# Antibody substitutions against Fc receptor-like protein 5

How can an antibody cover a surface where charged groups sit among exposed aromatic and aliphatic side chains? Charges need polar partners or water, while nonpolar groups favor burial. This site on Fc receptor-like protein 5 from Percomorphaceae poses both problems to an antibody Fv. All structures and outcomes here are computed, with predicted interface scores standing in for measured affinities.

Target sequence: MDQTSLLWLFVSSLLFCTTNQASLTVSPSRSQMFKGEFVSLSCEEDDSSAGWKLRRNTTRDTRKECEDGWGIPAGSSCNISYMLPWDSGVYWCESREGATSNRINITVTGKIRLWS

Starting Fv: VH: DVQLQESGPSLVKPSQTLSLTCSVTGDSASYNVYSWIRKFPGNRLEYMGFVDDDGDTGYNPSLKSRISITRDTSKNQYYLDLNSVTTEDTATYYCANRVPKYWGQGTLVTVSA VL: DIVLTQSPATLSVTPGNSVSLSCRASQSIEFRLHWYQQKSHESPRLLIKYSSALASGIPSRFSGSGSGTDFTLSINSVETEDFGMYFCQQSFDLAATFGGGTKLEIK

Numbering is sequential along each chain, not by an antibody scheme. Antibody residues are marked heavy or light, and unmarked residues belong to the target. Each design is compared with the working design, the best so far.

## Design 1: heavy D52->E and D56->Y

In CDR-H2, heavy D52 forms a salt bridge with K35 and hydrogen-bonds to Y82, while heavy D56 bridges K35 and K111. What happens when one acid lengthens and the other turns aromatic?

Prediction: The modelled interface deteriorates sharply, with no reliable binding geometry. The lysines may need both the charge and the short reach of aspartate.

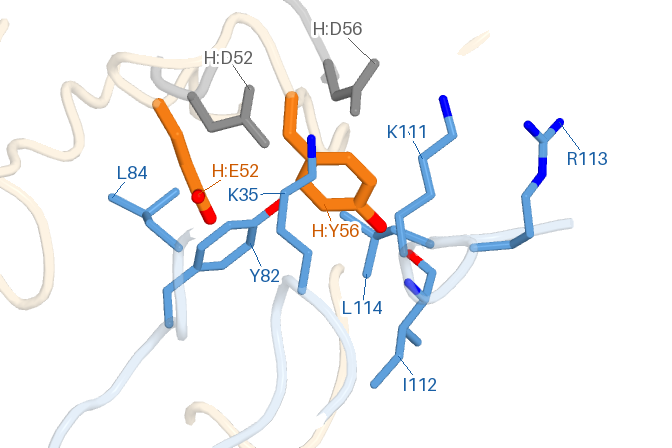
Heavy D52->E and D56->Y overlaid on the earlier pose near K35, Y82 and K111, with old side chains gray, new ones orange and target residues blue. Here and below, any dashes link polar atoms that lie close in one sampled model; the text follows the consensus of the predictions, so the two can differ.

## Design 2: heavy N32->K and K101->Q

Heavy N32 in CDR-H1 grazes L84, and heavy K101 in CDR-H3 pairs with E67. What follows from adding one lysine and removing another?

Prediction: The modelled interface improves, and this becomes the working design. Heavy K32 lies against L84 and W86, while heavy Q101 has no lasting partner. The heavy V99 backbone gains a hydrogen bond to S81, and heavy P100 meets I72. Lysine's hydrocarbon stem may suit the nonpolar patch, though neither substitution is tested alone.

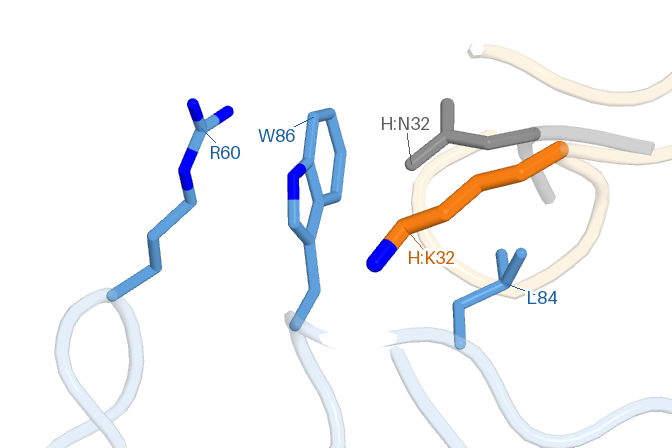
Heavy N32->K with R60, L84 and W86.

## Design 3: heavy V33->W and Y59->V

Heavy V33 in CDR-H1 rests on Y82, and heavy Y59 in CDR-H2 skims W115. How does enlarging one and shrinking the other fare?

Prediction: The design is far inferior by the score, and its placement is uncertain. Tryptophan may crowd a space beside Y82 that fits valine.

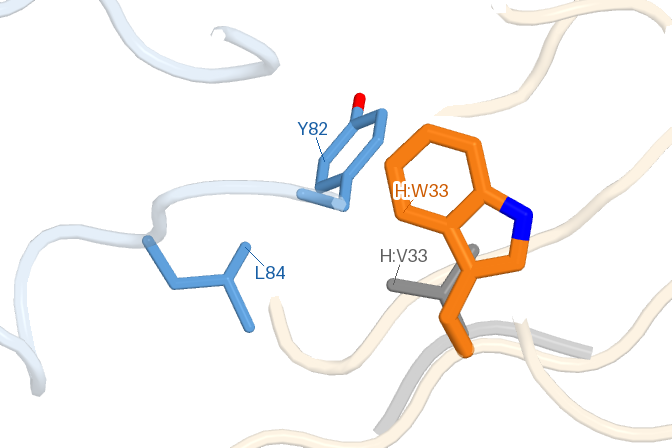
Heavy V33->W overlaid on the earlier pose near Y82 and L84.

## Design 4: heavy D54->W and D56->R

Both CDR-H2 aspartates pair with K35, and heavy D56 also touches I112. What do an aromatic ring and a positive charge do here?

Prediction: The modelled interface deteriorates greatly, and no dependable pose emerges. Removing two acids and adding arginine probably makes the loop a poor match for K35.

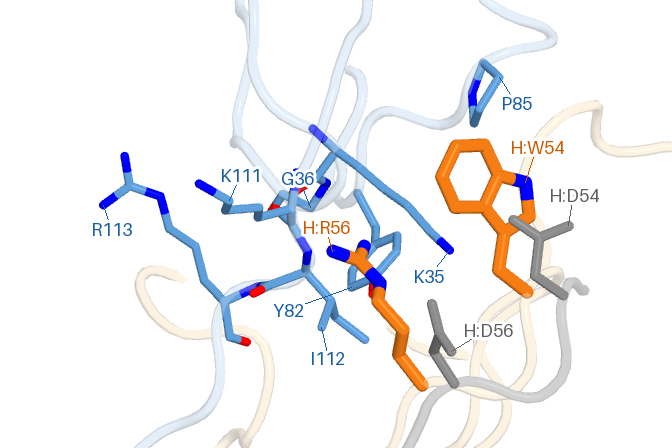
Heavy D54->W and D56->R overlaid on the earlier pose near K35, K111 and I112.

## Design 5: light A53->K and A95->S

Light A53 in CDR-L2 touches A74, and light A95 in CDR-L3 touches W115. How do polar replacements compare?

Prediction: They are much inferior by the score, leaving the docking unresolved. Lysine may be too bulky beside A74, but no contacts are available to confirm this.

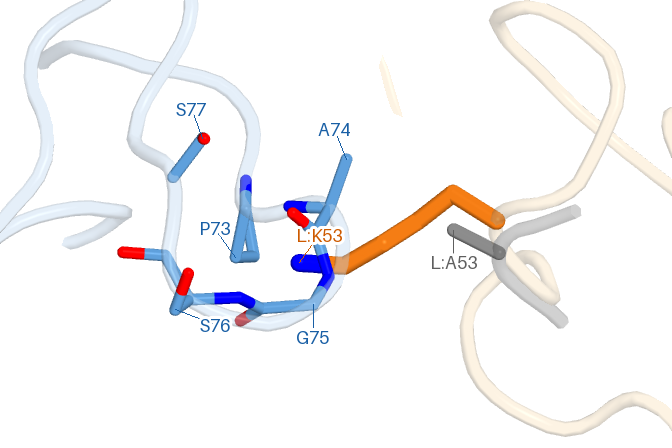
Light A53->K overlaid on the earlier pose near P73, A74 and G75.

## Design 6: heavy V33->A and D52->L

Both residues lie against Y82, and heavy D52 also bonds to its hydroxyl and to K35. What if both positions carry simple hydrocarbons?

Prediction: The modelled interface deteriorates severely, with no trustworthy arrangement. Leucine cannot make aspartate's polar bonds, and alanine probably covers less of Y82.

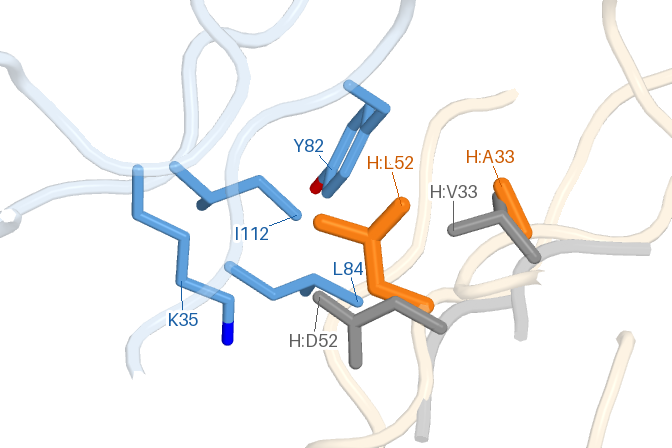
Heavy V33->A and D52->L overlaid on the earlier pose near K35 and Y82.

## Design 7: light F31->L and R32->T

These CDR-L1 neighbors both press against F38. What is the effect of smaller side chains?

Prediction: The result is far inferior by the score. Light T32 still meets F38, but light L31 disengages. The antibody shifts, and heavy Y31 takes over from heavy K32 at L84 and W86. Broad coverage of F38 may help hold the pose.

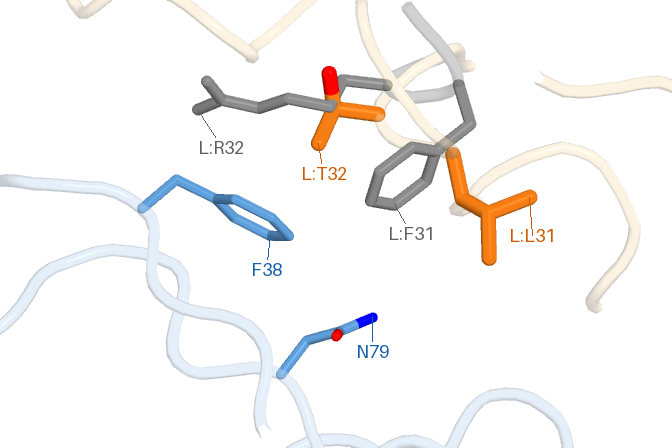
Light F31->L and R32->T with F38 and N79.

## Design 8: heavy S30->Y and D54->F

Heavy S30 in CDR-H1 hydrogen-bonds to the G69 backbone and touches W70, while heavy D54 pairs with K35. How do two aromatics behave?

Prediction: The modelled interface deteriorates steeply as the pose moves. Heavy Y30 finds no steady partner, heavy F54 meets L84, and the bond from heavy V99 to S81 disappears. The new packing apparently cannot replace the polar interactions.

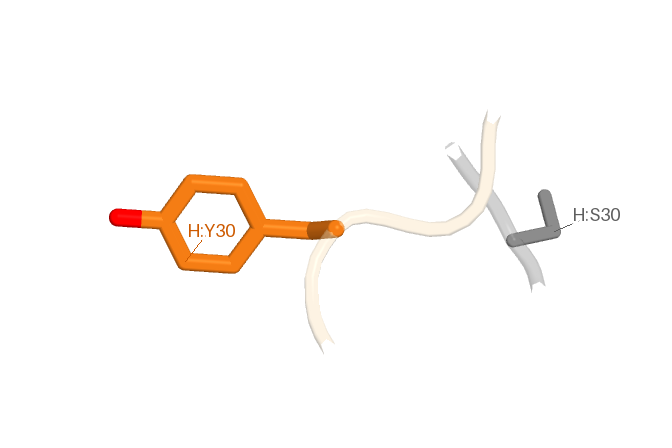
Heavy S30->Y with the old antibody overlaid on the new pose and no target residue near enough to draw.

## Design 9: heavy R98->F and light S51->A

Heavy R98 in CDR-H3 only brushes Y82, and light S51 in CDR-L2 has no regular target contact. What comes of making both nonpolar?

Prediction: This design is superior by the score and becomes the working design. Heavy F98 packs against S81 and Y82, although heavy S30 loses its side-chain bond to G69. Light A51 stays off the target, so the new ring is the likelier, though unproven, cause.

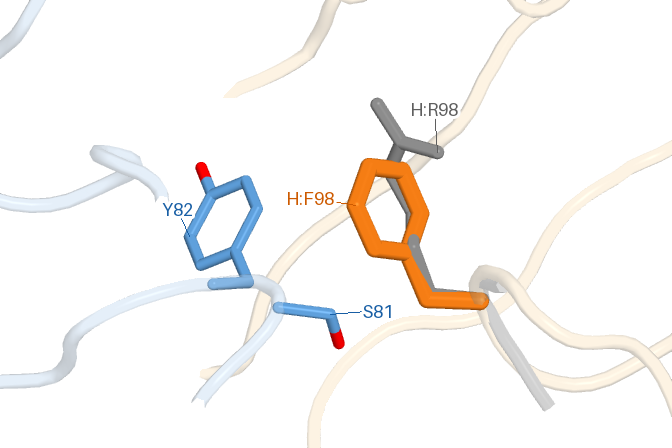
Heavy R98->F with S81 and Y82.

## Design 10: heavy D53->E and light Y50->D

Heavy D53 in CDR-H2 touches W86, and light Y50 in CDR-L2 spans F38, I72, A74 and N79. How do the new acids fare?

Prediction: The modelled interface deteriorates heavily. Heavy E53 gains L84 and a salt bridge to R60. Light D50 keeps A74 and hydrogen-bonds to N79 but leaves F38 and I72. Uncovering these nonpolar residues probably outweighs the new bonds.

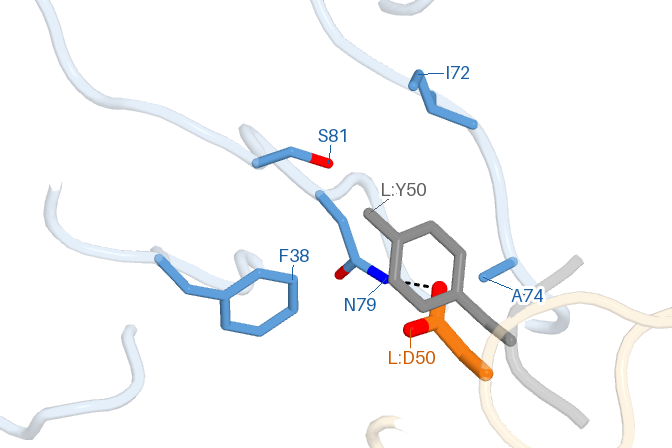
Light Y50->D with F38, I72, A74 and N79.

## Design 11: heavy F98->L and light A95->P

Heavy F98 covers S81 and Y82, and light A95 meets W115. What do leucine and proline change?

Prediction: The design is inferior by the score. Heavy L98 keeps Y82 but loses S81, while light P95 and heavy N60 part from W115. Leucine may fit less fully than a flat ring, though proline could also contribute.

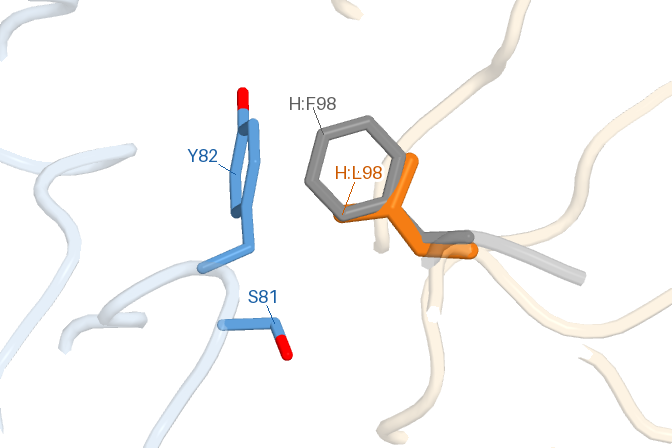
Heavy F98->L with S81 and Y82.

## Design 12: heavy D53->N and Y59->R

Heavy D53 rests on W86, and heavy Y59 skims W115. What happens as CDR-H2 grows more positive?

Prediction: The modelled interface is essentially unchanged, so the working design stays. Heavy N53 touches L84 and W86, heavy K32 leaves L84, and heavy R59 grazes W115 and S116. Neither old residue forms a salt bridge here, which may explain the tolerance.

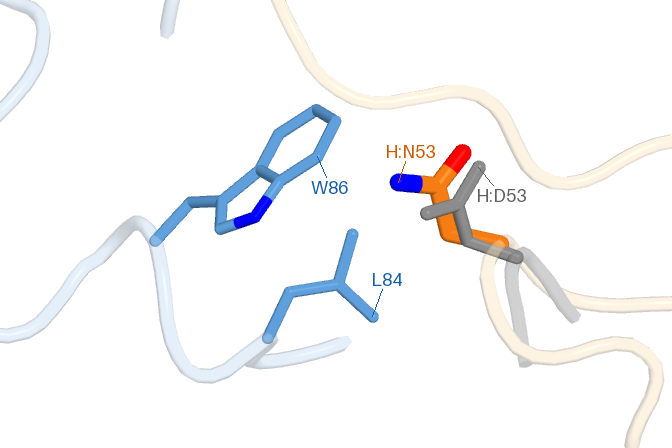
Heavy D53->N with L84 and W86.

## Design 13: heavy Y59->P and light R32->Y

Heavy Y59 lightly contacts W115, and light R32 lies on F38. What results from proline at one and tyrosine at the other?

Prediction: The modelled interface deteriorates markedly. Heavy P59 loses contact, while light Y32 packs against F38 and R113 and bonds to the F38 backbone. The antibody moves, breaking CDR-H3 contacts with S81 and I72. Either a strained CDR-H2 or the new ring might displace it.

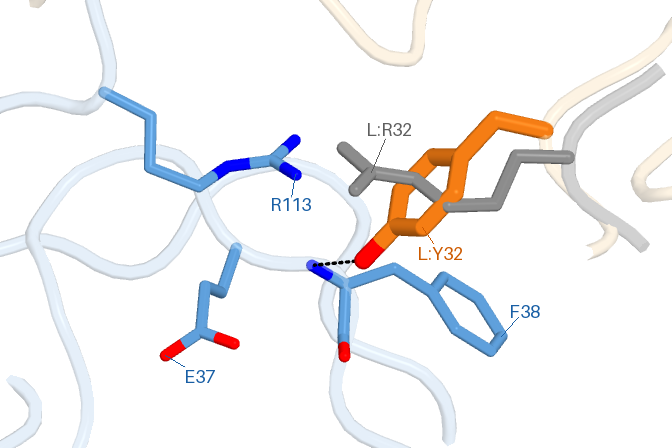
Light R32->Y near E37, F38 and R113, with the old antibody overlaid on the new pose.

## Design 14: heavy F98->N and light Y50->D

Heavy F98 contacts S81 and Y82, while light Y50 reaches F38, I72, A74 and N79. How do small polar groups compare with these rings?

Prediction: They are far inferior by the score, and no convincing pose forms. The likely cause is lost nonpolar coverage on both chains.

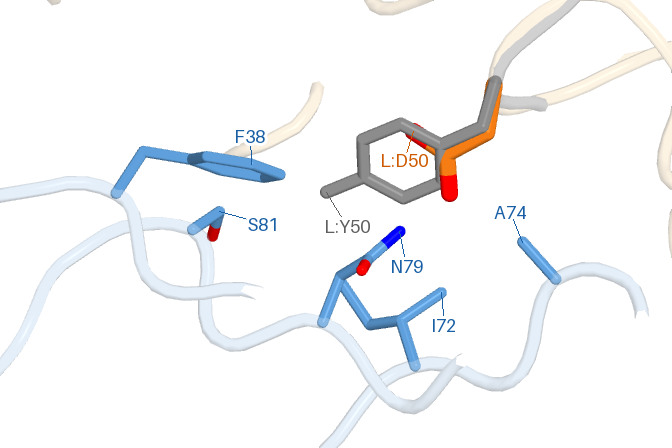
Light Y50->D overlaid on the earlier pose near F38, I72, A74 and N79.

## Design 15: heavy V99->A and light A95->I

Heavy V99 bonds to S81 through its backbone, and light A95 touches W115. What does redistributing their bulk do?

Prediction: The score is about level, and the working design stays. Heavy A99 just reaches I72 and S81. Light I95 and heavy framework residues Y47, N60 and P61 all leave W115. Gains elsewhere, including heavy F50 against I112 and a hydrogen bond from heavy D53 to W86, may compensate.

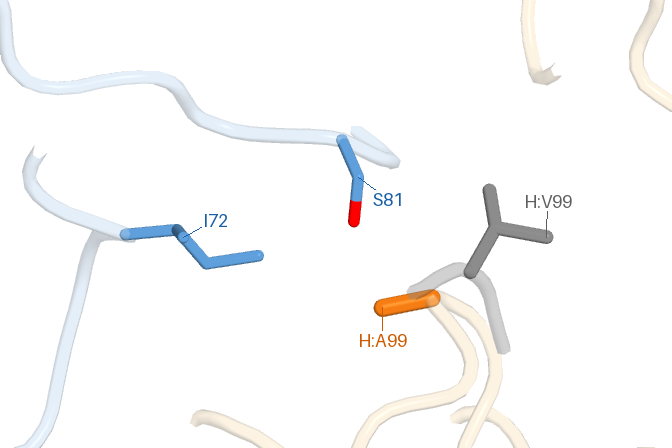
Heavy V99->A with I72 and S81.

## Design 16: light F31->L and R32->G

Both residues cover F38. What happens with leucine at the first position and no side chain at the second?

Prediction: The modelled interface deteriorates. Both replacements merely graze F38, and light K49 loses its bond to the P73 backbone. As in design 7, thinner coverage of F38 is a plausible cause. The decline is smaller here, but the working designs differ, so glycine is not necessarily preferable to threonine.

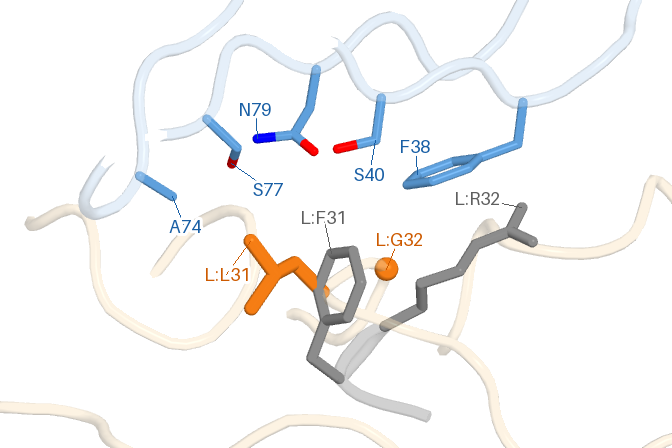
Light F31->L and R32->G with F38, A74 and N79.

## Design 17: heavy G58->I and light Y50->M

Heavy G58 in CDR-H2 sits at the edge of W115, and light Y50 spans F38, I72, A74 and N79. How do two nonpolar side chains perform?

Prediction: The design is greatly inferior by the score. Heavy I58 meets L114 and W115, while heavy Y47 and N60 leave W115. Light M50 keeps F38, I72 and N79 but loses A74. Methionine may lack the ring's breadth, or isoleucine may crowd its neighbors.

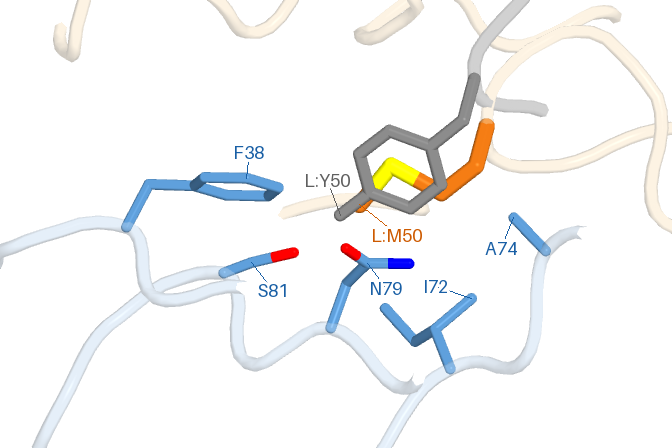
Light Y50->M with F38, I72, A74 and N79.

## What this target wants from a binder

The best overall is design 9, carrying heavy N32->K, K101->Q and R98->F with light S51->A. It is far superior to the start by the score, and its interface is predicted with confidence.

Final Fv: VH: DVQLQESGPSLVKPSQTLSLTCSVTGDSASYKVYSWIRKFPGNRLEYMGFVDDDGDTGYNPSLKSRISITRDTSKNQYYLDLNSVTTEDTATYYCANFVPQYWGQGTLVTVSA VL: DIVLTQSPATLSVTPGNSVSLSCRASQSIEFRLHWYQQKSHESPRLLIKYASALASGIPSRFSGSGSGTDFTLSINSVETEDFGMYFCQQSFDLAATFGGGTKLEIK

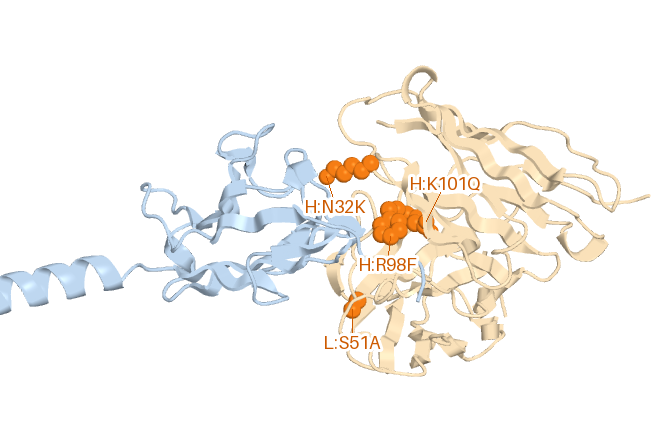
The final complex, with the target pale blue, the antibody pale orange and side chains that differ from the start as orange spheres.

Because substitutions come in pairs, preferences at single positions remain inferences. The predictions favor aspartates at heavy 52, 54 and 56 around K35, with heavy D56 also reaching K111. Against Y82 they favor a medium-sized valine at heavy 33 and an aromatic ring at heavy 98. The long stem of heavy K32 appears to suit L84 and W86.

On the light chain, the predictions favor F31 and R32 over F38, a broad tyrosine at light 50 across F38, I72, A74 and N79, and a small residue at light 53. Heavy 53 and 59 tolerate some change, and the E67 salt bridge and several W115 contacts appear dispensable.

The models argue against removing the acids facing K35, thinning the cover over F38 and Y82, and accepting a new local contact that shifts the whole antibody.